# Side-chain requirements of a minibinder for a plasmid stabilization system protein

The target is a plasmid stabilization system protein from Burkholderiaceae: MTIVDVADSFTESLDAIEAFMFVQDEGSAARRSDQLEGEIVELVARLENYPKFGRRADFYAVTSAASQAWLRQVEQLAAQAQLLEFRESVLSAHLILYACSDSRVVLLSIRHEREAKYGPDAV

The starting design is a minibinder of 91 residues: MVTLEFPDDTSVIIFSPSEITVILKGQRAEARRDGEHYVANFKDGDDEYRVRIRVMSAREEGDYYVLNVLISIRRGKDPDHYFETVRVKIQ

Co-folded model of the target and the binder:
Amino acid sequence: MTIVDVADSFTESLDAIEAFMFVQDEGSAARRSDQLEGEIVELVARLENYPKFGRRADFYAVTSAASQAWLRQVEQLAAQAQLLEFRESVLSAHLILYACSDSRVVLLSIRHEREAKYGPDAV
Amino acid sequence: MVTLEFPDDTSVIIFSPSEITVILKGQRAEARRDGEHYVANFKDGDDEYRVRIRVMSAREEGDYYVLNVLISIRRGKDPDHYFETVRVKIQ
């Protein structure tokens, strides 16, 4: 069974997304939040069985100094944990970046599908 | 039982995969099952709080439940998420 952990960077990006849901439309935000949380839980269960389910991630469009620094920190964390593959999973309106091996997964970030990148410039 | 502590005088007490109590600003409630979640709602003056706990996985390991839980605490419009792994002694 694969262990799925969650990095602080993931919870920070998730908090920002859900805070934005309330800013966009307070009336629907709770329902949209509940749906997203359900999708994340289902993804975790899937990754526990199939850690390499997501598609390979590509960071070639990283252009800002802040985004490059964020990516280096993420790569250092993954390397320290011996997680050398980065993958994305696709949800109904979001993408989730994670690092993995055959036995471990760490969720790293979440973004809305309309955003171009993960990290500090993703909102 | 295991007690998890969070900002703003919030505690989640987990007795088993299905028995969870929330204390928030001195108010106590047993979280009620609502679909895939256990939910407790609180008011403190005009402020509203919603605490949701989802048991993402549960297994037995010796004399303990090992639980992965997602805890969502919304303070008005300000959500926070916590992913925790806890070990709860089977009674």

The site is largely helical. Its acidic residues include Asp15, Glu18, Glu26, Asp34, Glu37 and Glu48, while Phe10, Leu14, Phe22, Ile40, Val41 and Val44 supply nonpolar surface, together with Val4 and Val6 on a strand. The binder faces this site mainly with its seventh, eighth and ninth strands.

All structures and effects on binding described here are computed, and should be read as plausible estimates rather than measurements. Each variant is built on the best design so far, the incumbent, and compared with it.

## The ninth strand and its neighbour

The first variant carries D78K and scores about level with the starting design, which remains the incumbent. Neither aspartate nor lysine makes a lasting contact with the target from this position on the ninth strand, which may be why reversing the charge matters so little.

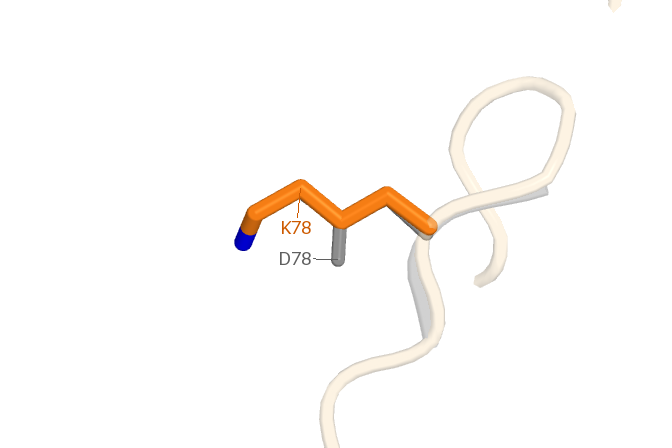
The D78K change, with the old side chain gray and the new one orange; target residues, blue in the close-ups, are too distant to appear here. In every panel, a dashed line is a polar contact in that particular model; only those that persist from model to model count as bonds in the text.

F83L, further along the strand, is predicted to impair binding severely. The binder's Phe83 rests against the target's Val6, Phe10, Thr11, Leu14 and Ile40, whereas the leucine variant cannot be placed reliably on the target. Leucine is nonpolar too, though smaller and branched, so hydrophobic character alone seems insufficient in this design.

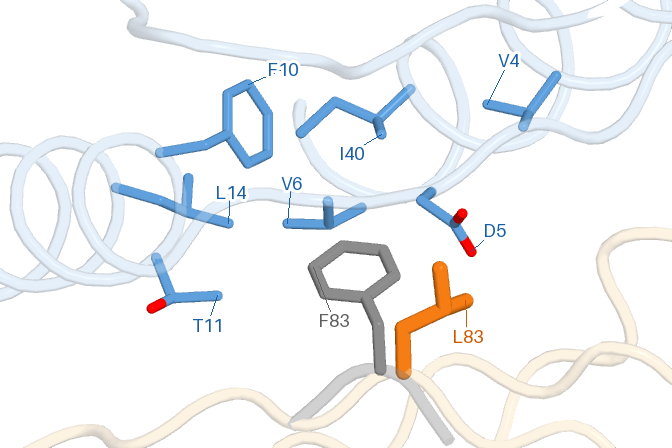
F83L among target residues including Val6, Phe10, Thr11, Leu14 and Ile40.

On the eighth strand, R74F scores far below the incumbent. The binder's Arg74 lies against the target's Phe22. A second aromatic ring could in principle do the same, but the variant has no dependable binding arrangement. Arginine's charge or flexibility may be needed on this acidic surface.

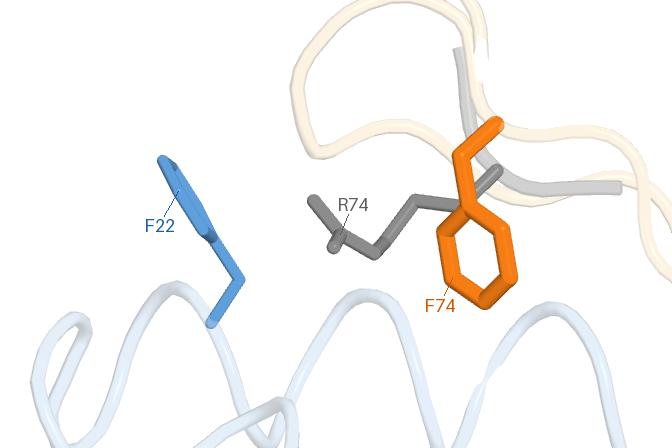
R74F beside the target's Phe22.

## The sixth strand and the surface from Asp15 to Phe22

N41D is superior by the score and is carried forward. Binder position 41, on the sixth strand, has no persistent target contact before or after, and elsewhere the binder's Ser72 loses its hydrogen bond to the target's Glu37. The contacts do not explain the gain.

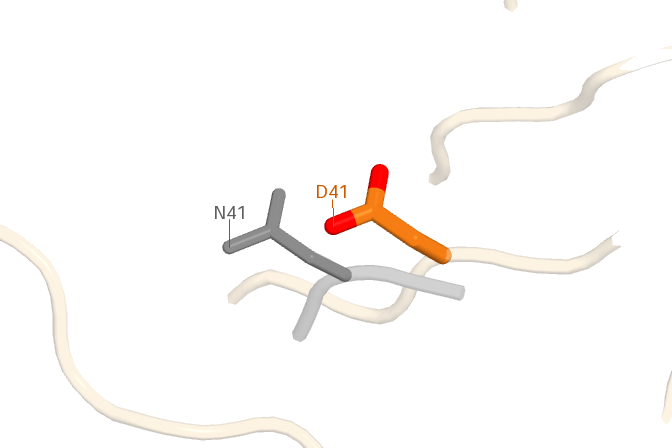
N41D, with no target residue near enough to be drawn.

With R74H, the design falls far below the new incumbent in score. The binder's arginine had leaned on the target's Phe22; with histidine, no convincing complex emerges. Both rings tried here are shorter than arginine and largely or wholly uncharged, suggesting that reach, positive charge or both matter.

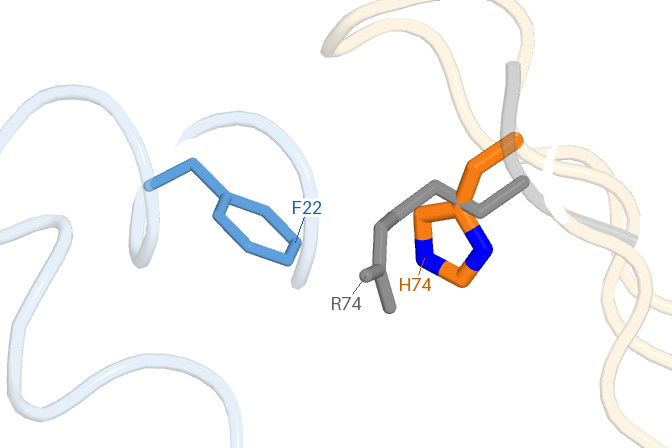
R74H next to the target's Phe22.

D80K is predicted to improve binding greatly, and this variant becomes the incumbent. Asp80, on the binder's ninth strand, places a negative charge close to the target's Asp15. The lysine only grazes that residue, so the benefit probably comes from relieving repulsion, perhaps with some attraction at a distance.

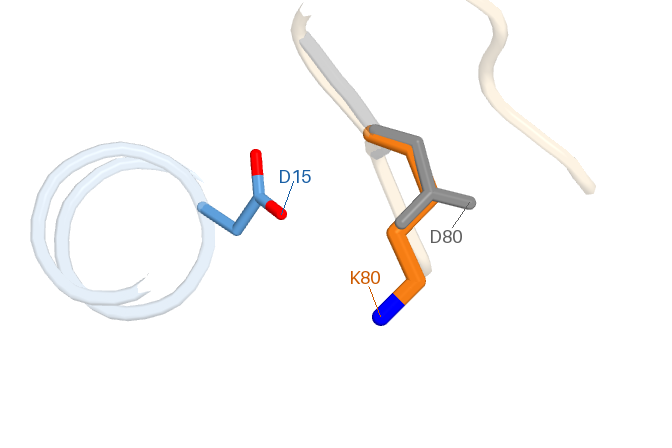
D80K near the target's Asp15.

The adjacent change, P79N, is greatly inferior by the score. The binder's Pro79 sits against the target's Glu18 and Ala19, and asparagine exchanges this packing for a hydrogen bond to Glu18. The binder's His37 and Asn68 gain contacts, while its Met56 leaves the target's Val44. Proline's compact, rigid ring may fit the helix in a way that a flexible amide cannot.

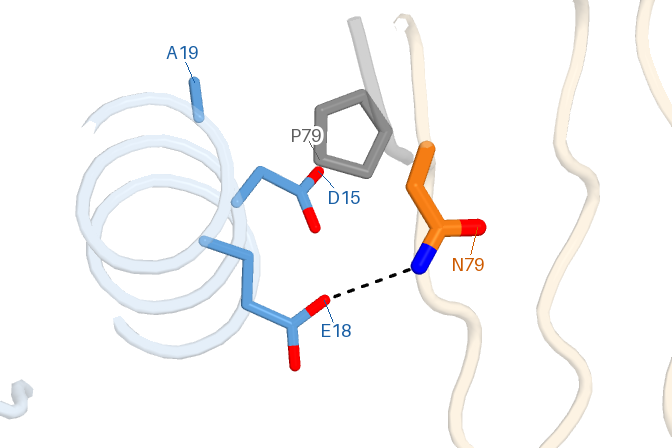
P79N with the target's Asp15, Glu18 and Ala19.

## The acidic side chains across the site

The paired changes N68K and S72R score above the incumbent, and both are kept. On the binder's eighth strand, Asn68 and Ser72 only brush the target's Glu48 and Glu37, respectively. Lys68 forms a salt bridge with Glu48 and a hydrogen bond to the backbone of the target's Val4. Arg72 lies along the target's Glu18, pairs with its charge and hydrogen-bonds to Ser33.

Among other shifts, the binder's Arg54 and Arg74 gain salt bridges to the target's Glu37 and Glu18, respectively. Long basic side chains plausibly reach carboxylates that short polar ones cannot, but the gain cannot be divided between the two changes.

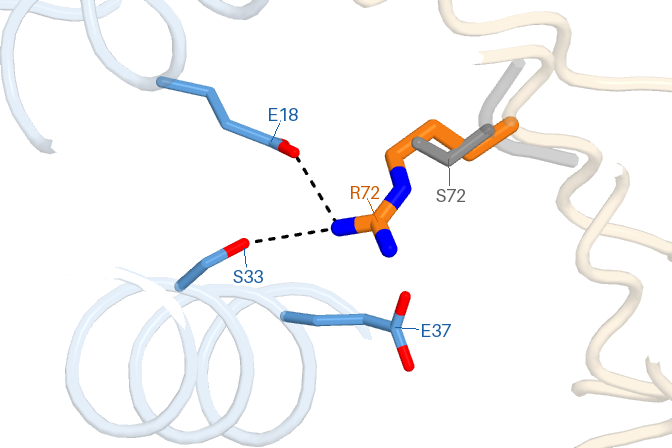
S72R with the target's Glu18, Ser33 and Glu37.

H81K is predicted to impair binding heavily. His81, on the binder's ninth strand, contacts the target's Leu14 and hydrogen-bonds to Asp15 and Glu18, with a backbone hydrogen bond to Asp15 as well. Lysine touches the same residues but substitutes salt bridges for those bonds, and the binder's Arg74 loses its hold on the target's Glu18 and Phe22. Hydrogen-bond geometry appears to count for more here than added charge.

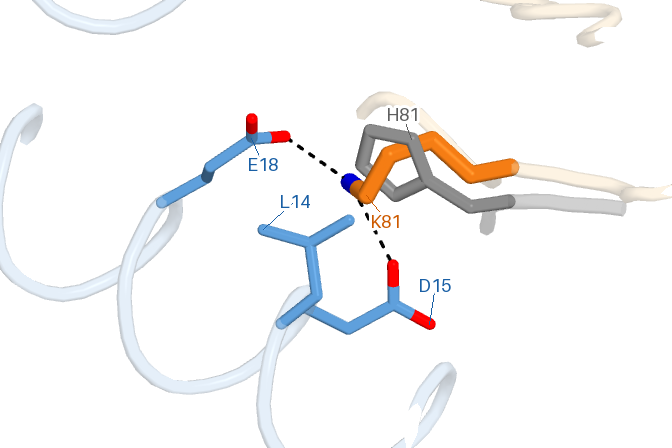
H81K against the target's Leu14, Asp15 and Glu18.

The loop change K77F leaves the score essentially unchanged and is not retained. The binder's Lys77 forms a salt bridge with the target's Glu26, whereas phenylalanine lies against both Glu26 and Phe22. The new packing may roughly offset the lost polar contacts, which include some made by the binder's Arg72 and Arg74.

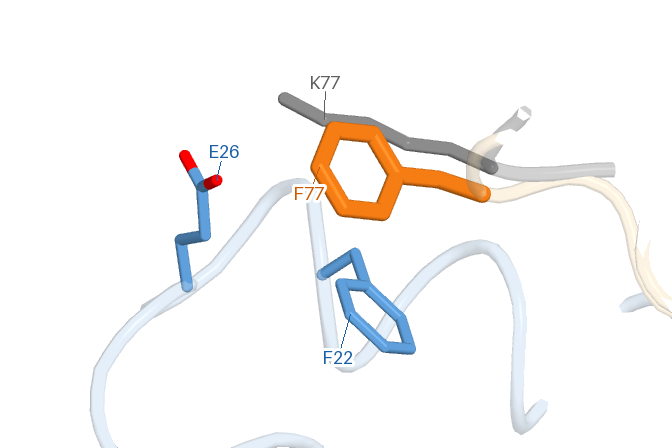
K77F beside the target's Phe22 and Glu26.

A variant combining K68T and K80R is inferior by the score. Threonine at binder position 68 gives up the lysine's links to the target's Glu48 and Val4, while arginine at position 80 stays in only marginal contact with the target's Asp15. The loss at position 68 is the more evident explanation, although this variant does not isolate it.

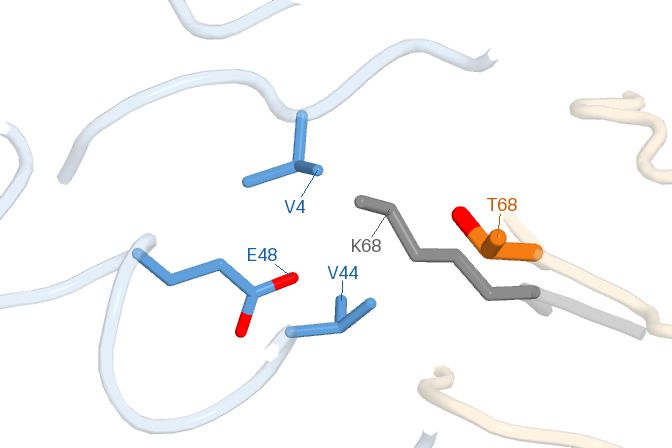
K68T with the target's Val4, Val44 and Glu48.

## Around Glu37 and the nonpolar patch

R54P, on the seventh strand, scores far below the incumbent. The binder's Arg54 pairs with the target's Glu37 and rests on Val41. Proline touches both but cannot form the salt bridge, and the binder's Leu70 and Phe83 also lose contacts. Because proline lacks a backbone amide hydrogen, it may disturb the sheet as well. New salt bridges from the binder's Lys68 and Arg72 do not compensate.

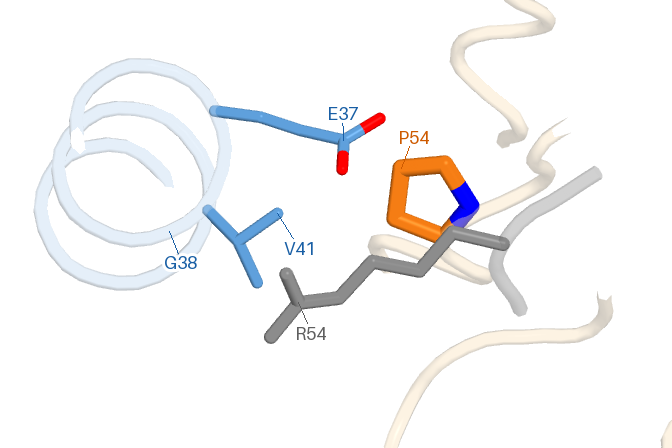
R54P opposite the target's Glu37, Gly38 and Val41.

Together, L70F and K80A are predicted to impair binding. Leu70, on the binder's eighth strand, lies against the target's Glu37. Phenylalanine keeps that contact and extends to the target's Leu14, which the binder's Phe83 then ceases to touch. Ala80 still skims the target's Asp15, but without a positive charge. Crowding by the ring, loss of the charge or both could be responsible.

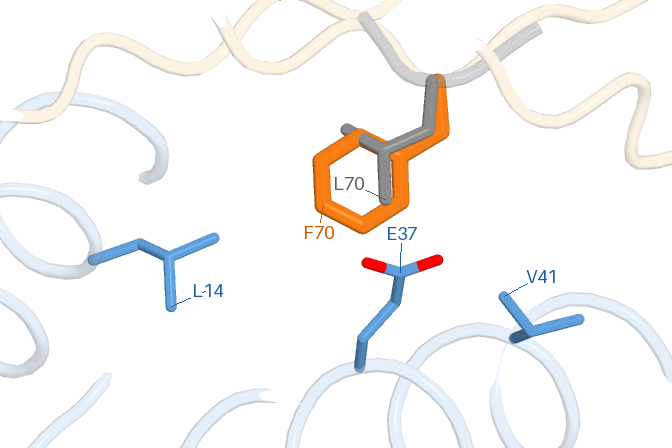
L70F with the target's Leu14, Glu37 and Val41.

F83S scores about the same as the incumbent, which stays in place. Of the target's Val6, Phe10, Thr11, Leu14 and Ile40, all touched by the binder's phenylalanine, serine retains only Val6. Meanwhile the binder's Arg52 gains contacts with the target's Glu18, Ser33 and Glu37.

This tolerance is surprising beside F83L. That change was made in the starting design, however, and the charged contacts acquired since may reduce dependence on the ring. With both the substitution and the background differing, the explanation remains tentative.

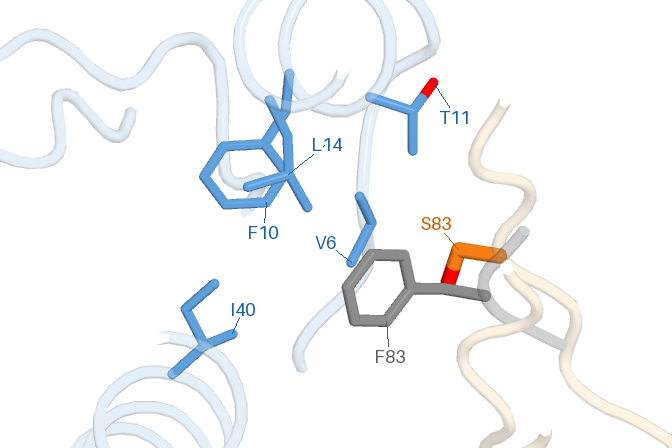
F83S among the target's Val6, Phe10, Thr11, Leu14 and Ile40.

By the score, L70R is far inferior to the incumbent. Arginine preserves the leucine's contact with the target's Glu37 and adds salt bridges to Glu18 and Glu37, so the contacts alone do not account for the result. One possibility is that another large cation is costly where the binder's Arg52, Arg54, Arg72 and Arg74 already engage those glutamates.

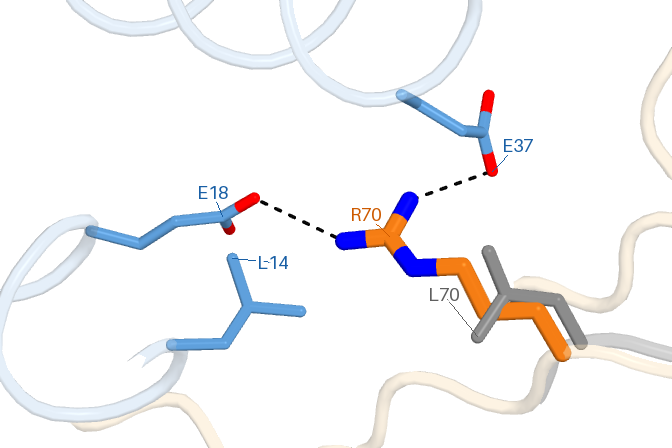
L70R with the target's Leu14, Glu18 and Glu37.

R54S scores below the incumbent. Serine offers the target's Glu37 a hydrogen bond in place of a salt bridge and no longer reaches Val41. The binder's His37 also loses its hydrogen bond to that glutamate, although its Arg52 picks up contacts. Both replacements of Arg54 point to the value of a long cation, and serine may cost less than proline because a strand accommodates it more readily.

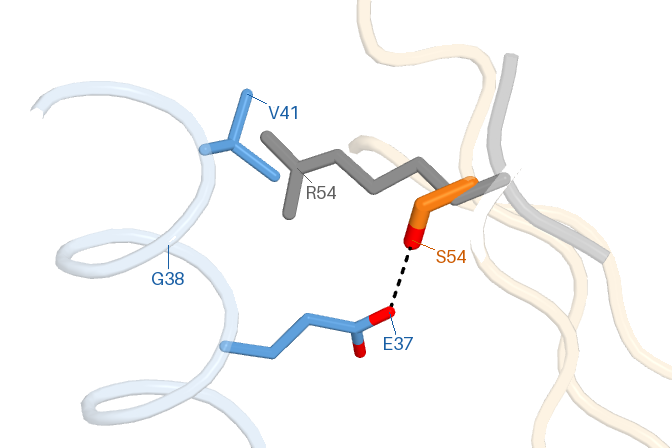
R54S facing the target's Glu37, Gly38 and Val41.

## The Glu48 edge and positions outside the interface

For K68L, the prediction is impaired binding. Leucine settles against the target's Val6 and Val44, but forfeits the salt bridge to Glu48 and the hydrogen bond to the Val4 backbone. New hydrogen bonds from the binder's Ser57 and Thr85 do not make up the difference. This single change supports the inference that lysine's charged tip serves better here than nonpolar packing.

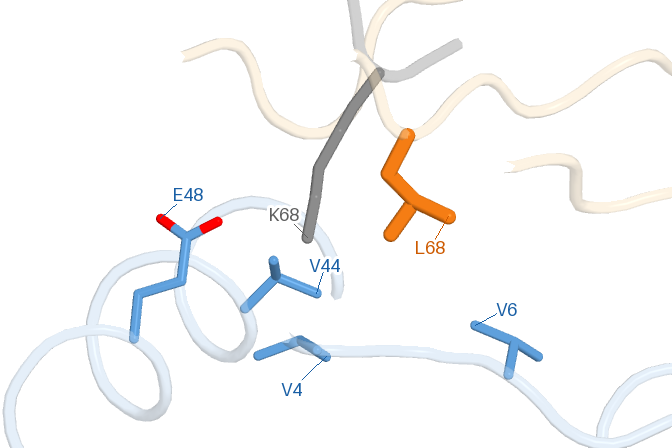
K68L with the target's Val4, Val6, Val44 and Glu48.

The combination of M1G and Y49W scores on a par with the incumbent and is not adopted. Neither the binder's first residue nor position 49, on its seventh strand, engages the target consistently in either form. The salt bridge from the binder's Arg74 to the target's Glu18 disappears, as it does with K77F and F83S, suggesting that this particular pairing is dispensable.

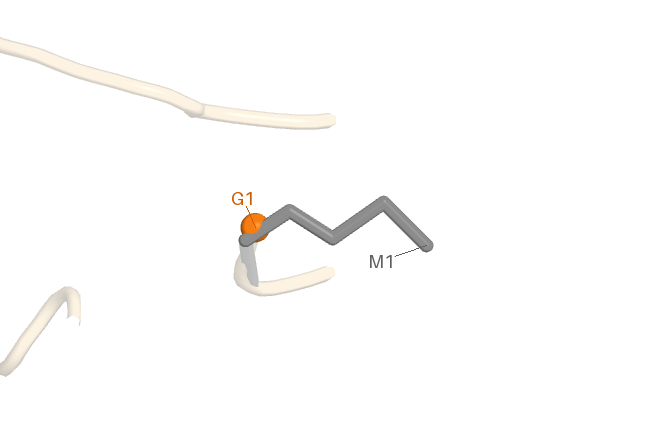
M1G, with no target residue within drawing distance.

## The preferred design and what the target favors

The best design overall carries N41D, N68K, S72R and D80K. It scores far above the starting design, and its interface is predicted with confidence.

Its sequence is: MVTLEFPDDTSVIIFSPSEITVILKGQRAEARRDGEHYVADFKDGDDEYRVRIRVMSAREEGDYYVLKVLIRIRRGKDPKHYFETVRVKIQ

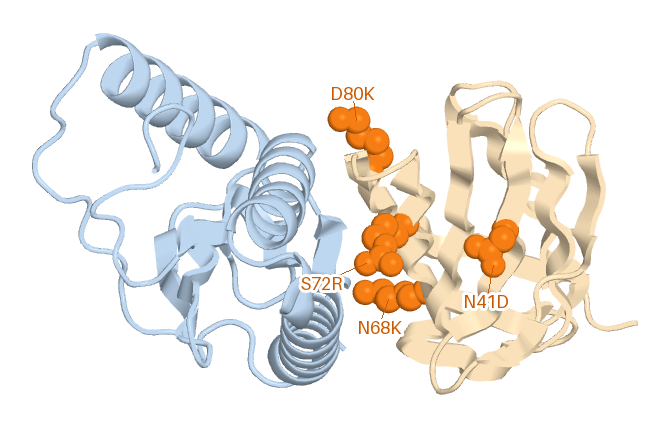
The whole final complex, with the target pale blue, the binder pale orange and the side chains that differ from the start as orange spheres.

The predictions favor a sheet that presents long basic side chains to the target's acidic residues. The binder's Arg52 pairs with Asp34 and Glu37, its Arg54 with Glu37, its Lys68 with Glu48 and its Arg72 with Glu18, while its Arg74 rests on Phe22. Single substitutions support Arg54, Lys68 and Arg74 most directly. At binder position 80, near the target's Asp15, lysine is strongly preferred to aspartate. Aspartate is favored over asparagine at binder position 41, for no evident structural reason.

Between these charges, the predictions favor particular shapes on the binder: leucine at 70, proline at 79 and a hydrogen-bonding histidine at 81. Its Phe83 covers the nonpolar patch, although serine is tolerated there in the improved design, and position 77 accepts either lysine or phenylalanine.

They argue against phenylalanine or histidine at binder position 74, proline or serine at 54, leucine at 68 and, at least in the starting design, leucine at 83. Nor do they reward positive charge everywhere: arginine at 70 and lysine at 81 both form salt bridges, yet both are predicted to impair binding greatly.